# Mutating a nanobody against an ERCC4 domain-containing protein

The target, an ERCC4 domain-containing protein: MITVDTREKLPWSVYWPDNTYVVATLSTGDYSNGNILIERKSITDLCNSLGKGKKRFYREIERGFDFLIIEGCKADITTHLKYVNSRMTSQYIMHCLKEIYEDYGIQIIFADDRENAAEIALHILIDYNISPNCL

The starting binder, a 121-residue nanobody: QVQLVESGGGLVQAGGSLRLSCAASGFKYEIIIGYWYRQAPGKEREWVAAITGSDGITRYADSVKGRFTISRDNAKNTVYLQMNSLKPEDTAVYYCNVLSRESPFLIENYWGQGTQVTVSA

Modelled complex:
């Protein structure tokens, strides 16, 4: 049974079979099976979380989650940063993600889009053998 | 260097069968999850089936359950889709997608070019 956090506005559960999930408040993360915690980020959310939102995002990281699933590919970071005229670089973003993995053991996954991210998350949360340590 | 090549598509009459193959080459790490997607003309891409690399756990879209079988051959690093009892509404370009590591910290999706399946009435 997957728990979808009450604060998810566009939840992945729209792509999941009925009766695979319940909605409840999670103390951290966006999706859980009771063993694995997943944090969802759009490309926009990722860039904001590593820019102005970095202090708050690292507090979330300190609470612990197992996977960070990003709803887009690496090339989308560059496109987004250029579109919003950000001074951040894709190299900075990728460096931060590498440090998050190295320092906290959080596995980084780039999905293609939201539907693809939802399918990856379903397999991780339904199949308990797909943990960061088993990947 | 990393490459996914689909094959096995073609023209088939309704009620017929096809077997699609997705050969993965150049990957440094094992496939974590293998997927098949399809896209019909003028429609959104839709998920069809998935198989985990370690345990071989399979999942299917409701529209193909009982007719399609996803499988893999770890020795050949290949994912398959056996399609039976084909219907005209199965007509689409079929895409292979795999989840695999790019580096120890980074997991990405990789897409093939697609193979056409056409089911005539």
């Amino acid at each position: 049974m997957i728990t979808v956090d009450t604060r998810e506005k566009l939840p992945w559960s729209v792509y999941w079979p009925d009766n695979t999930y319940v909605v409840a408040t999670l103390s951290t993360g966006d999706y859980s099976n009771g063993n694995i915690l997943i944090e969802r980020k759009s490309i926009t959310d990722l860039c904001n979380s590593l820019g102005k939102g970095k202090k708050r995002f690292y507090r979330e990281i300190e609470r612990g989650f197992d996977f960070l699933i990003i709803e887009g590919c690496k090339a989308d970071i560059t496109t987004h940063l250029k579109y919003v005229n950000s001074r951040m670089t894709s190299q900075y973003i990728m460096h931060c993600l590498k440090e998050i993995y190295e320092d906290y053991g959080i596995q980084i996954i780039f999905a293609d889009d939201r539907e693809n991210a939802a399918e990856i998350a379903l397999h991780i949360l339904i199949d308990y053998n797909i943990s960061p340590n088993c990947l | 260097q990393v490459q996914l090549v689909e094959s096995g598509g073609g023209l088939v009459q309704a009620g017929g069968s096809l077997r699609l193959s997705c050969a993965a080459s150049g990957f440094k790490y094992e496939i974590i999850i293998g997927y098949w997607y399809r896209q019909a003309p003028g429609k959104e891409r839709e998920w069809v089936a998935a198989i985990t690399g370690s345990d071989g756990i399979t999942r299917y879209a409701d529209s193909v359950k009982g007719r399609f079988t996803i499988s893999r051959d770890n020795a050949k690093n290949t994912v398959y889709l056996q399609m039976n009892s084909l219907k005209p509404e199965d007509t689409a370009v079929y895409y292979c997608n795999v989840l695999s590591r790019e580096s120890p910290f980074l997991i990405e999706n990789y897409w093939g070019q697609g193979t056409q399946v056409t089911v005539s009435a």

Residues are numbered sequentially along each chain, not by an antibody scheme. All structures and changes in binding described here are predictions, not measurements.

The site spans the target's strand from Gln107 to Phe110, neighbouring helices and adjoining loops. The binder's CDR3 pairs with that strand, its framework faces the region from Asp112 to Glu119, and CDR1 and CDR2 lie near His123 and the loop beyond it. Each variant is compared with the reference, the best design so far.

## Variant 1: D55L and I107V

With D55L and I107V, predicted binding is much weaker. In CDR2, Asp55 hydrogen-bonds to the target's Asn129, despite lying near the like-charged Asp127. Leucine removes the repulsion but also the bond, and rests against the target's Tyr128 instead. In CDR3, Val107 keeps isoleucine's contacts, including backbone bonds to the target's Ile108 and Phe110. The lost polar bond is the likelier cause, although neither mutation is tested alone.

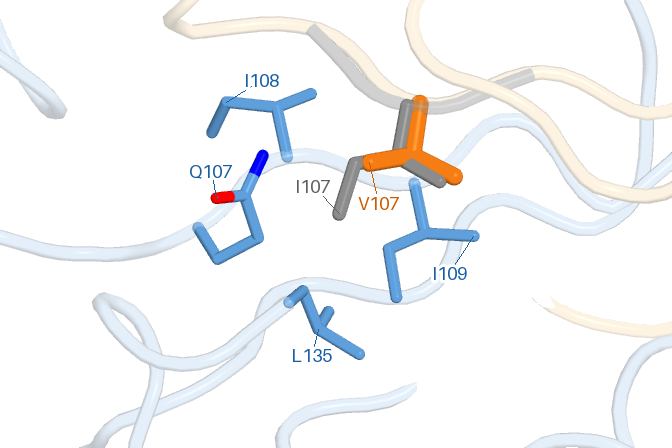
I107V beside the target's Gln107, Ile108, Ile109 and Leu135, with the old side chain gray, the new one orange and target residues blue. The close-ups each come from a single predicted structure, whose polar contacts are dashed; the text follows the consensus of the predictions, so the two can differ.

## Variant 2: I57T, R59I and E102S

The combination of I57T, R59I and E102S comes out ahead in the prediction. In CDR2, Thr57 only grazes the target's Asp127, which isoleucine lay against, and Ile59 meets His123 and Ile126 where arginine met Leu122 and His123. In CDR3, Ser102 gives up glutamate's marginal contact with the target's Lys74. A small polar residue may suit the neighbourhood of Asp127 better than a hydrocarbon, but the credit cannot be divided. All three mutations enter the reference.

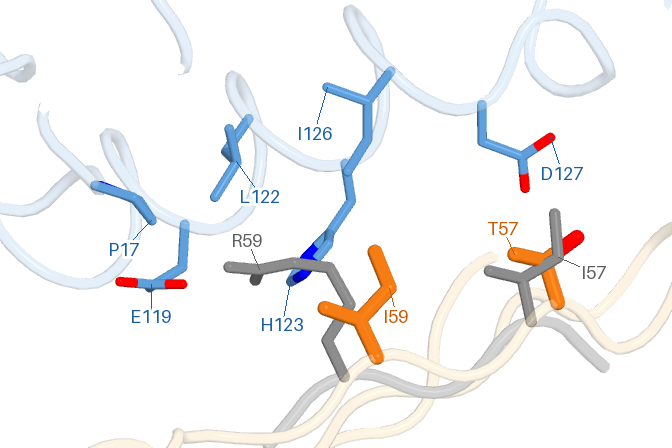
R59I and I57T with the target's Glu119, Leu122, His123, Ile126 and Asp127.

## Variant 3: D55G, T57R and I59R

Together, D55G, T57R and I59R are predicted to be highly damaging. Arg59 forms a salt bridge with the target's Glu119, and Arg57 lies against Asp127, but Gly55 loses the hydrogen bond to Asn129 and makes no lasting contact. Adding positive charge beside acidic residues is not enough here. As in the first variant, removing the binder's Asp55 is a suspect, though either arginine could contribute.

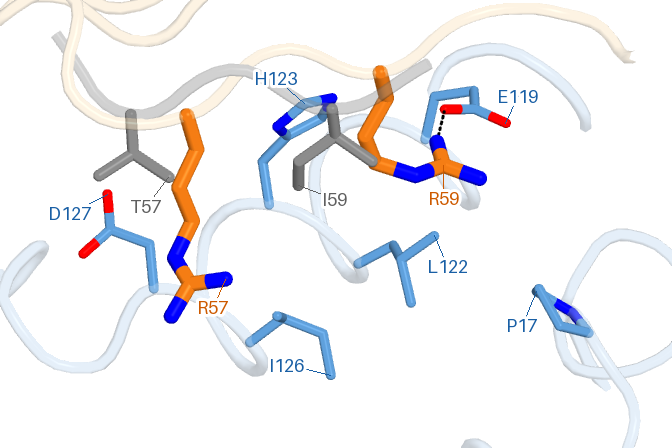
I59R and T57R with the target's Glu119, Leu122, His123, Ile126 and Asp127.

## Variant 4: R101S

The modelled interface deteriorates with R101S. Arg101, in CDR3, hydrogen-bonds to the target's Gln107 and lies against Leu135. Serine loses that bond and scarcely reaches Leu135. The binder's Phe105 and Ile107 pick up contacts in the same area without making up the difference, which suggests that this position needs length as well as polarity.

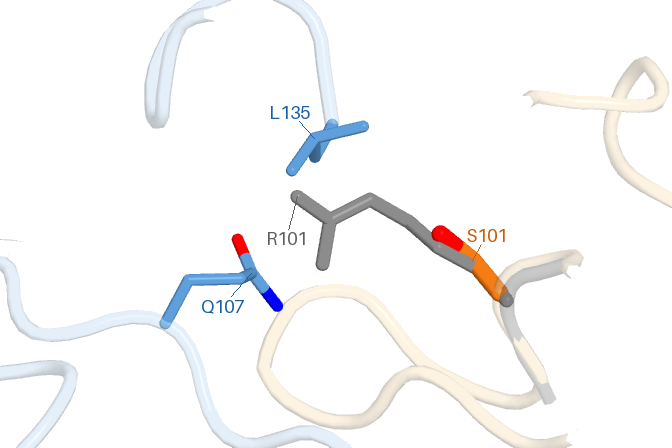
R101S with the target's Gln107 and Leu135.

## Variant 5: Y35L

Predicted affinity is higher with Y35L. Tyr35, in CDR1, touches the target's Ile120 and His123 and hydrogen-bonds to the latter, whereas leucine only brushes Asn116 and Glu119. Nearby, the binder's Ile33, Tyr37 and Ile59 gain contacts with His123, Asn116 and Leu122 respectively, while some others are lost. The direct contacts do not explain the gain; perhaps the smaller side chain lets its neighbours settle against the helix. Leu35 joins the reference.

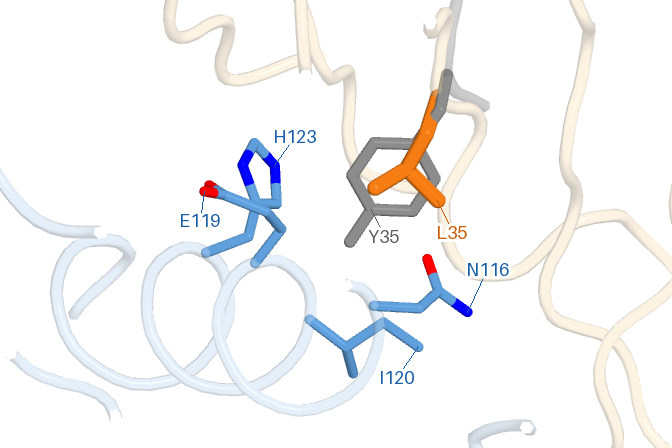
Y35L with the target's Asn116, Glu119, Ile120 and His123.

## Variant 6: T52W and L99I

The variant carrying T52W and L99I comes out far behind in the prediction. Thr52, in CDR2, hydrogen-bonds to the target's His123 and Asp127. Tryptophan spreads across His123, Ile124, Ile130 and Leu135 but makes none of those bonds, and the link from the binder's Asp55 to Asn129 also disappears. In CDR3, Ile99 retains the target's Ile120 but loses Ile109. Extra hydrophobic surface appears to be a poor exchange for the polar network around CDR2.

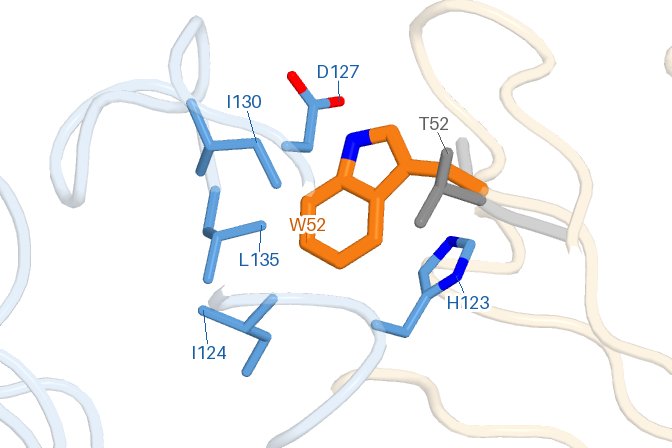
T52W with the target's His123, Ile124, Asp127, Ile130 and Leu135.

## Variant 7: N97Y

N97Y makes predicted binding much weaker. Asn97, at the base of CDR3, has only a slight contact with the target's Asn116. Tyrosine presses against Asn116 and Ile120 and hydrogen-bonds to the backbone of Ala111, yet the binder's Asn109 loses its own bond to Asn116. The ring probably crowds a polar arrangement that smaller side chains leave intact.

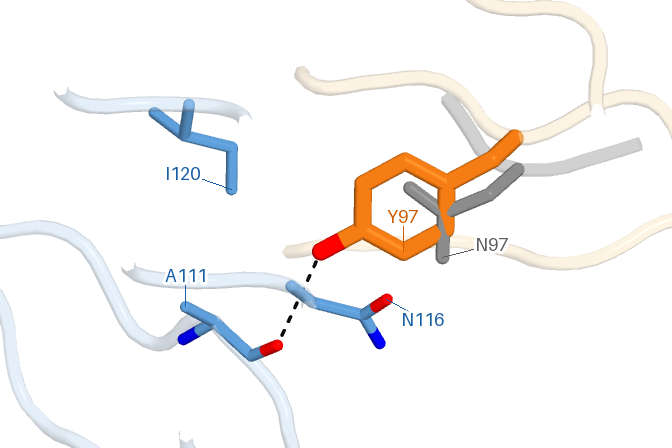
N97Y with the target's Ala111, Asn116 and Ile120.

## Variant 8: I59V

I59V is predicted to be tolerated, with no clear change. Ile59 touches the target's Leu122, His123 and Ile126, while the shorter valine reaches only His123. The outer hydrophobic contacts seem to contribute little, and the reference keeps isoleucine.

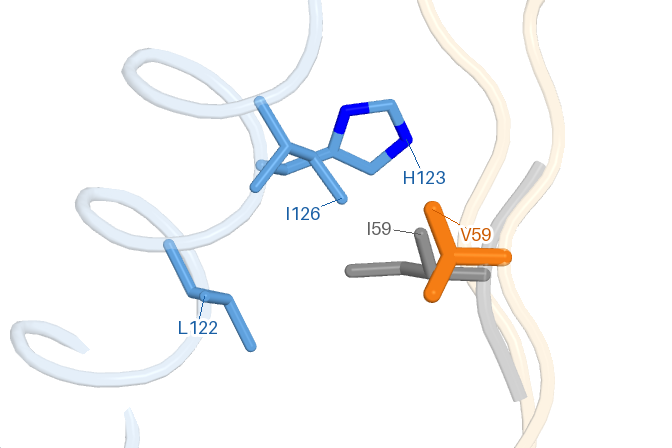
I59V with the target's Leu122, His123 and Ile126.

## Variant 9: I59W

With I59W, predicted affinity stays about level. Tryptophan covers the target's His123 and Ile126 but loses Leu122, and the binder's Ile33 trades His123 for Ile130. Since neither a smaller nor a larger hydrophobic residue makes much difference, position 59 is probably not a tightly fitted pocket. The reference is unchanged.

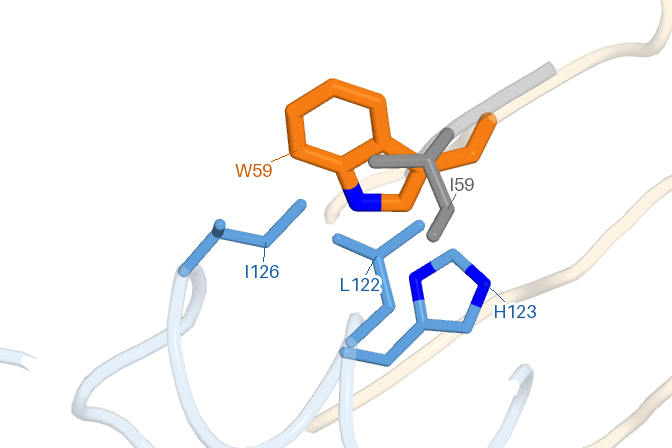
I59W with the target's Leu122, His123 and Ile126.

## Variant 10: E108G

The modelled interface deteriorates sharply with E108G. Glu108, in CDR3, lies along the target's Lys74 and forms a salt bridge with it, whereas glycine makes no persistent contact. The binder's Arg45 also loses a salt bridge to Glu115. Removing the charge pair is a plausible cause, and glycine's flexibility may additionally loosen the segment that pairs with the target strand.

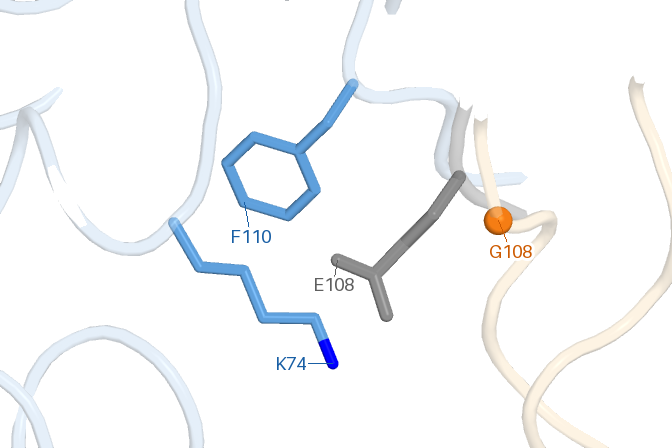
E108G with the target's Lys74 and Phe110.

## Variant 11: N109D

N109D is predicted to be severely damaging. The binder's Asn109 hydrogen-bonds to the target's Asn116. Aspartate keeps the backbone pairing with Phe110 but loses that bond, turning to Asp112 and its backbone instead; the bridge from the binder's Arg45 to Glu115 is lost again. The two side chains are nearly the same shape, so the likely problem is replacing a hydrogen-bond donor with a negative charge beside an acidic loop.

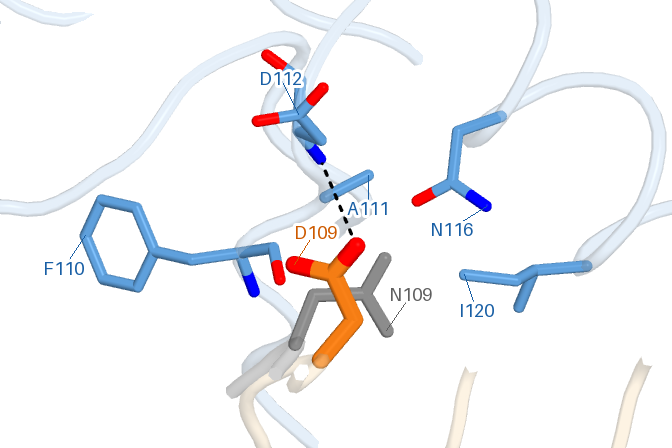
N109D with the target's Phe110, Ala111, Asp112, Asn116 and Ile120.

## Variant 12: T58S and L99I

T58S with L99I leaves predicted binding essentially unchanged, and neither is kept. Position 58, in CDR2, stays clear of the target with either residue. Ile99 again holds the target's Ile120 while losing Ile109. Because L99I is tolerated here, T52W becomes the probable source of the damage in variant 6.

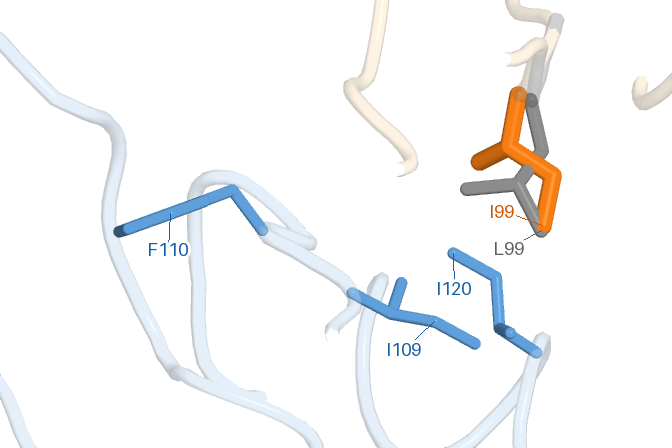
L99I with the target's Ile109, Phe110 and Ile120.

## Variant 13: I59R and S103T

The pair I59R and S103T is predicted to be advantageous. Arg59 preserves isoleucine's contacts with the target's Leu122, His123 and Ile126, and adds a salt bridge to Glu119 and a hydrogen bond to its backbone. Position 103, in CDR3, has no lasting target contact before or after.

Arginine's hydrocarbon stem and charged tip offer the more visible explanation, though Thr103 could affect loop shape. Context seems to matter: Arg59 lacks the Glu119 bridge in the starting design and forms it without rescuing variant 3. Both mutations enter the reference.

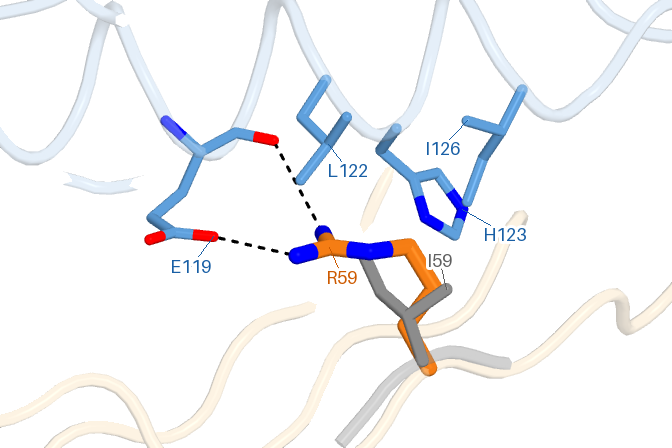
I59R with the target's Glu119, Leu122, His123 and Ile126.

## Variant 14: I51V and N109L

Predicted affinity is lower with I51V and N109L. In CDR2, Val51 gives up a faint contact with the target's His123, and neighbouring Thr52 loses its hydrogen bonds to that residue. Leu109 retains the backbone pairing with the target's Phe110 and touches Ala111, Asp112 and Asn116, but cannot supply asparagine's side-chain bonds. This agrees with N109D in suggesting a need for an amide, although the CDR2 change may share responsibility.

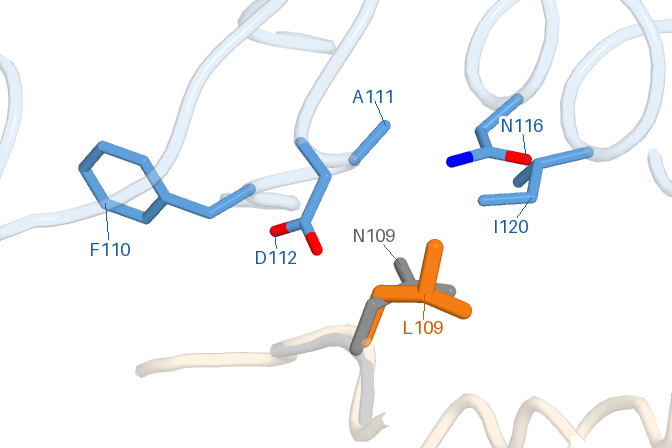
N109L with the target's Phe110, Ala111, Asp112, Asn116 and Ile120.

## Variant 15: I32V, R59G and L106F

The prediction puts I32V, R59G and L106F far behind the reference. Val32, in CDR1, still touches the target's Leu135. Gly59 loses all of arginine's contacts along the helix. In CDR3, Phe106 keeps leucine's contacts with the target's Lys74, Met94, Ile108 and Phe110 and extends to Leu97 and Lys98. The whole binder shifts, and its Tyr37 loses the bond to Asn116. The missing arginine, the bulkier ring or both could be responsible.

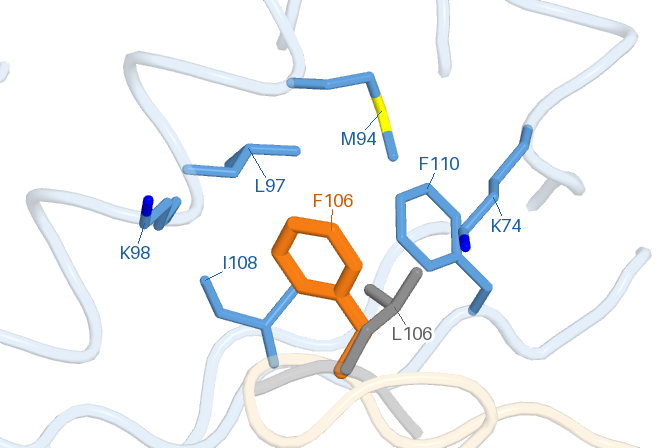
L106F with the target's Lys74, Met94, Leu97, Lys98, Ile108 and Phe110.

## Variant 16: T57R and R59W

With T57R and R59W, predicted binding is weaker. Thr57, which in this reference hydrogen-bonds to the target's Asp127, gives way to an arginine that forms a salt bridge with it. Trp59 keeps His123 and Ile126 but loses Leu122 and the bonds to Glu119. Tryptophan earlier matched isoleucine, so the loss is consistent with arginine offering something extra at position 59, though Arg57 may also cost something.

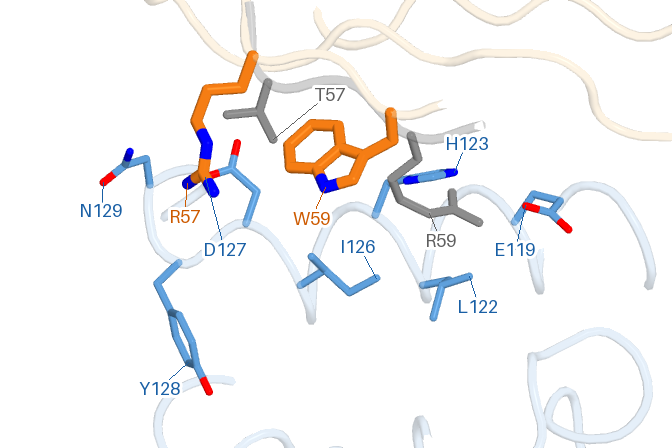
R59W and T57R with the target's Glu119, Leu122, His123, Ile126 and Asp127.

## The final design

The best design overall is variant 13: QVQLVESGGGLVQAGGSLRLSCAASGFKYEIIIGLWYRQAPGKEREWVAAITGSDGTTRYADSVKGRFTISRDNAKNTVYLQMNSLKPEDTAVYYCNVLSRSTPFLIENYWGQGTQVTVSA

It differs from the start by Y35L, I57T, E102S and S103T, with position 59 restored to arginine. Its predicted binding is much stronger than the starting design's, and the interface is modelled with confidence. Of the retained mutations, only Y35L is tested alone.

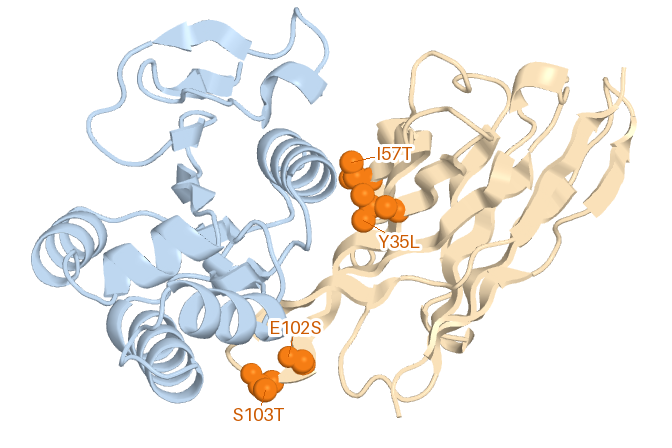
The final complex, with the target pale blue, the binder pale orange and side chains that differ from the start as orange spheres.

## What this target wants from a binder

The predictions favor a CDR3 that pairs its backbone with the target's Ile108 and Phe110, with the binder's Phe105 and Leu106 covering the hydrophobic surface around Met94. That arrangement persists in the final design, although Phe105 is never varied. The clearest side-chain preferences flank it: a long hydrogen-bond donor at binder position 101 for the target's Gln107, an acid at 108 for Lys74, and a neutral amide at 109 for Asn116.

Along the helix bearing the target's His123, the predictions favor leucine over tyrosine at binder position 35. With less certainty, because the mutations come in groups, they favor small polar residues at 52 and 57 beside Asp127, aspartate at 55 for Asn129, and arginine at 59 where it can reach Glu119.

The changes to avoid are large rings at binder position 97 and probably 52, negative charge at 109, and truncation at 101 or 108. In these models, a side chain that touches more of the target is often a poor trade when it displaces an existing hydrogen bond.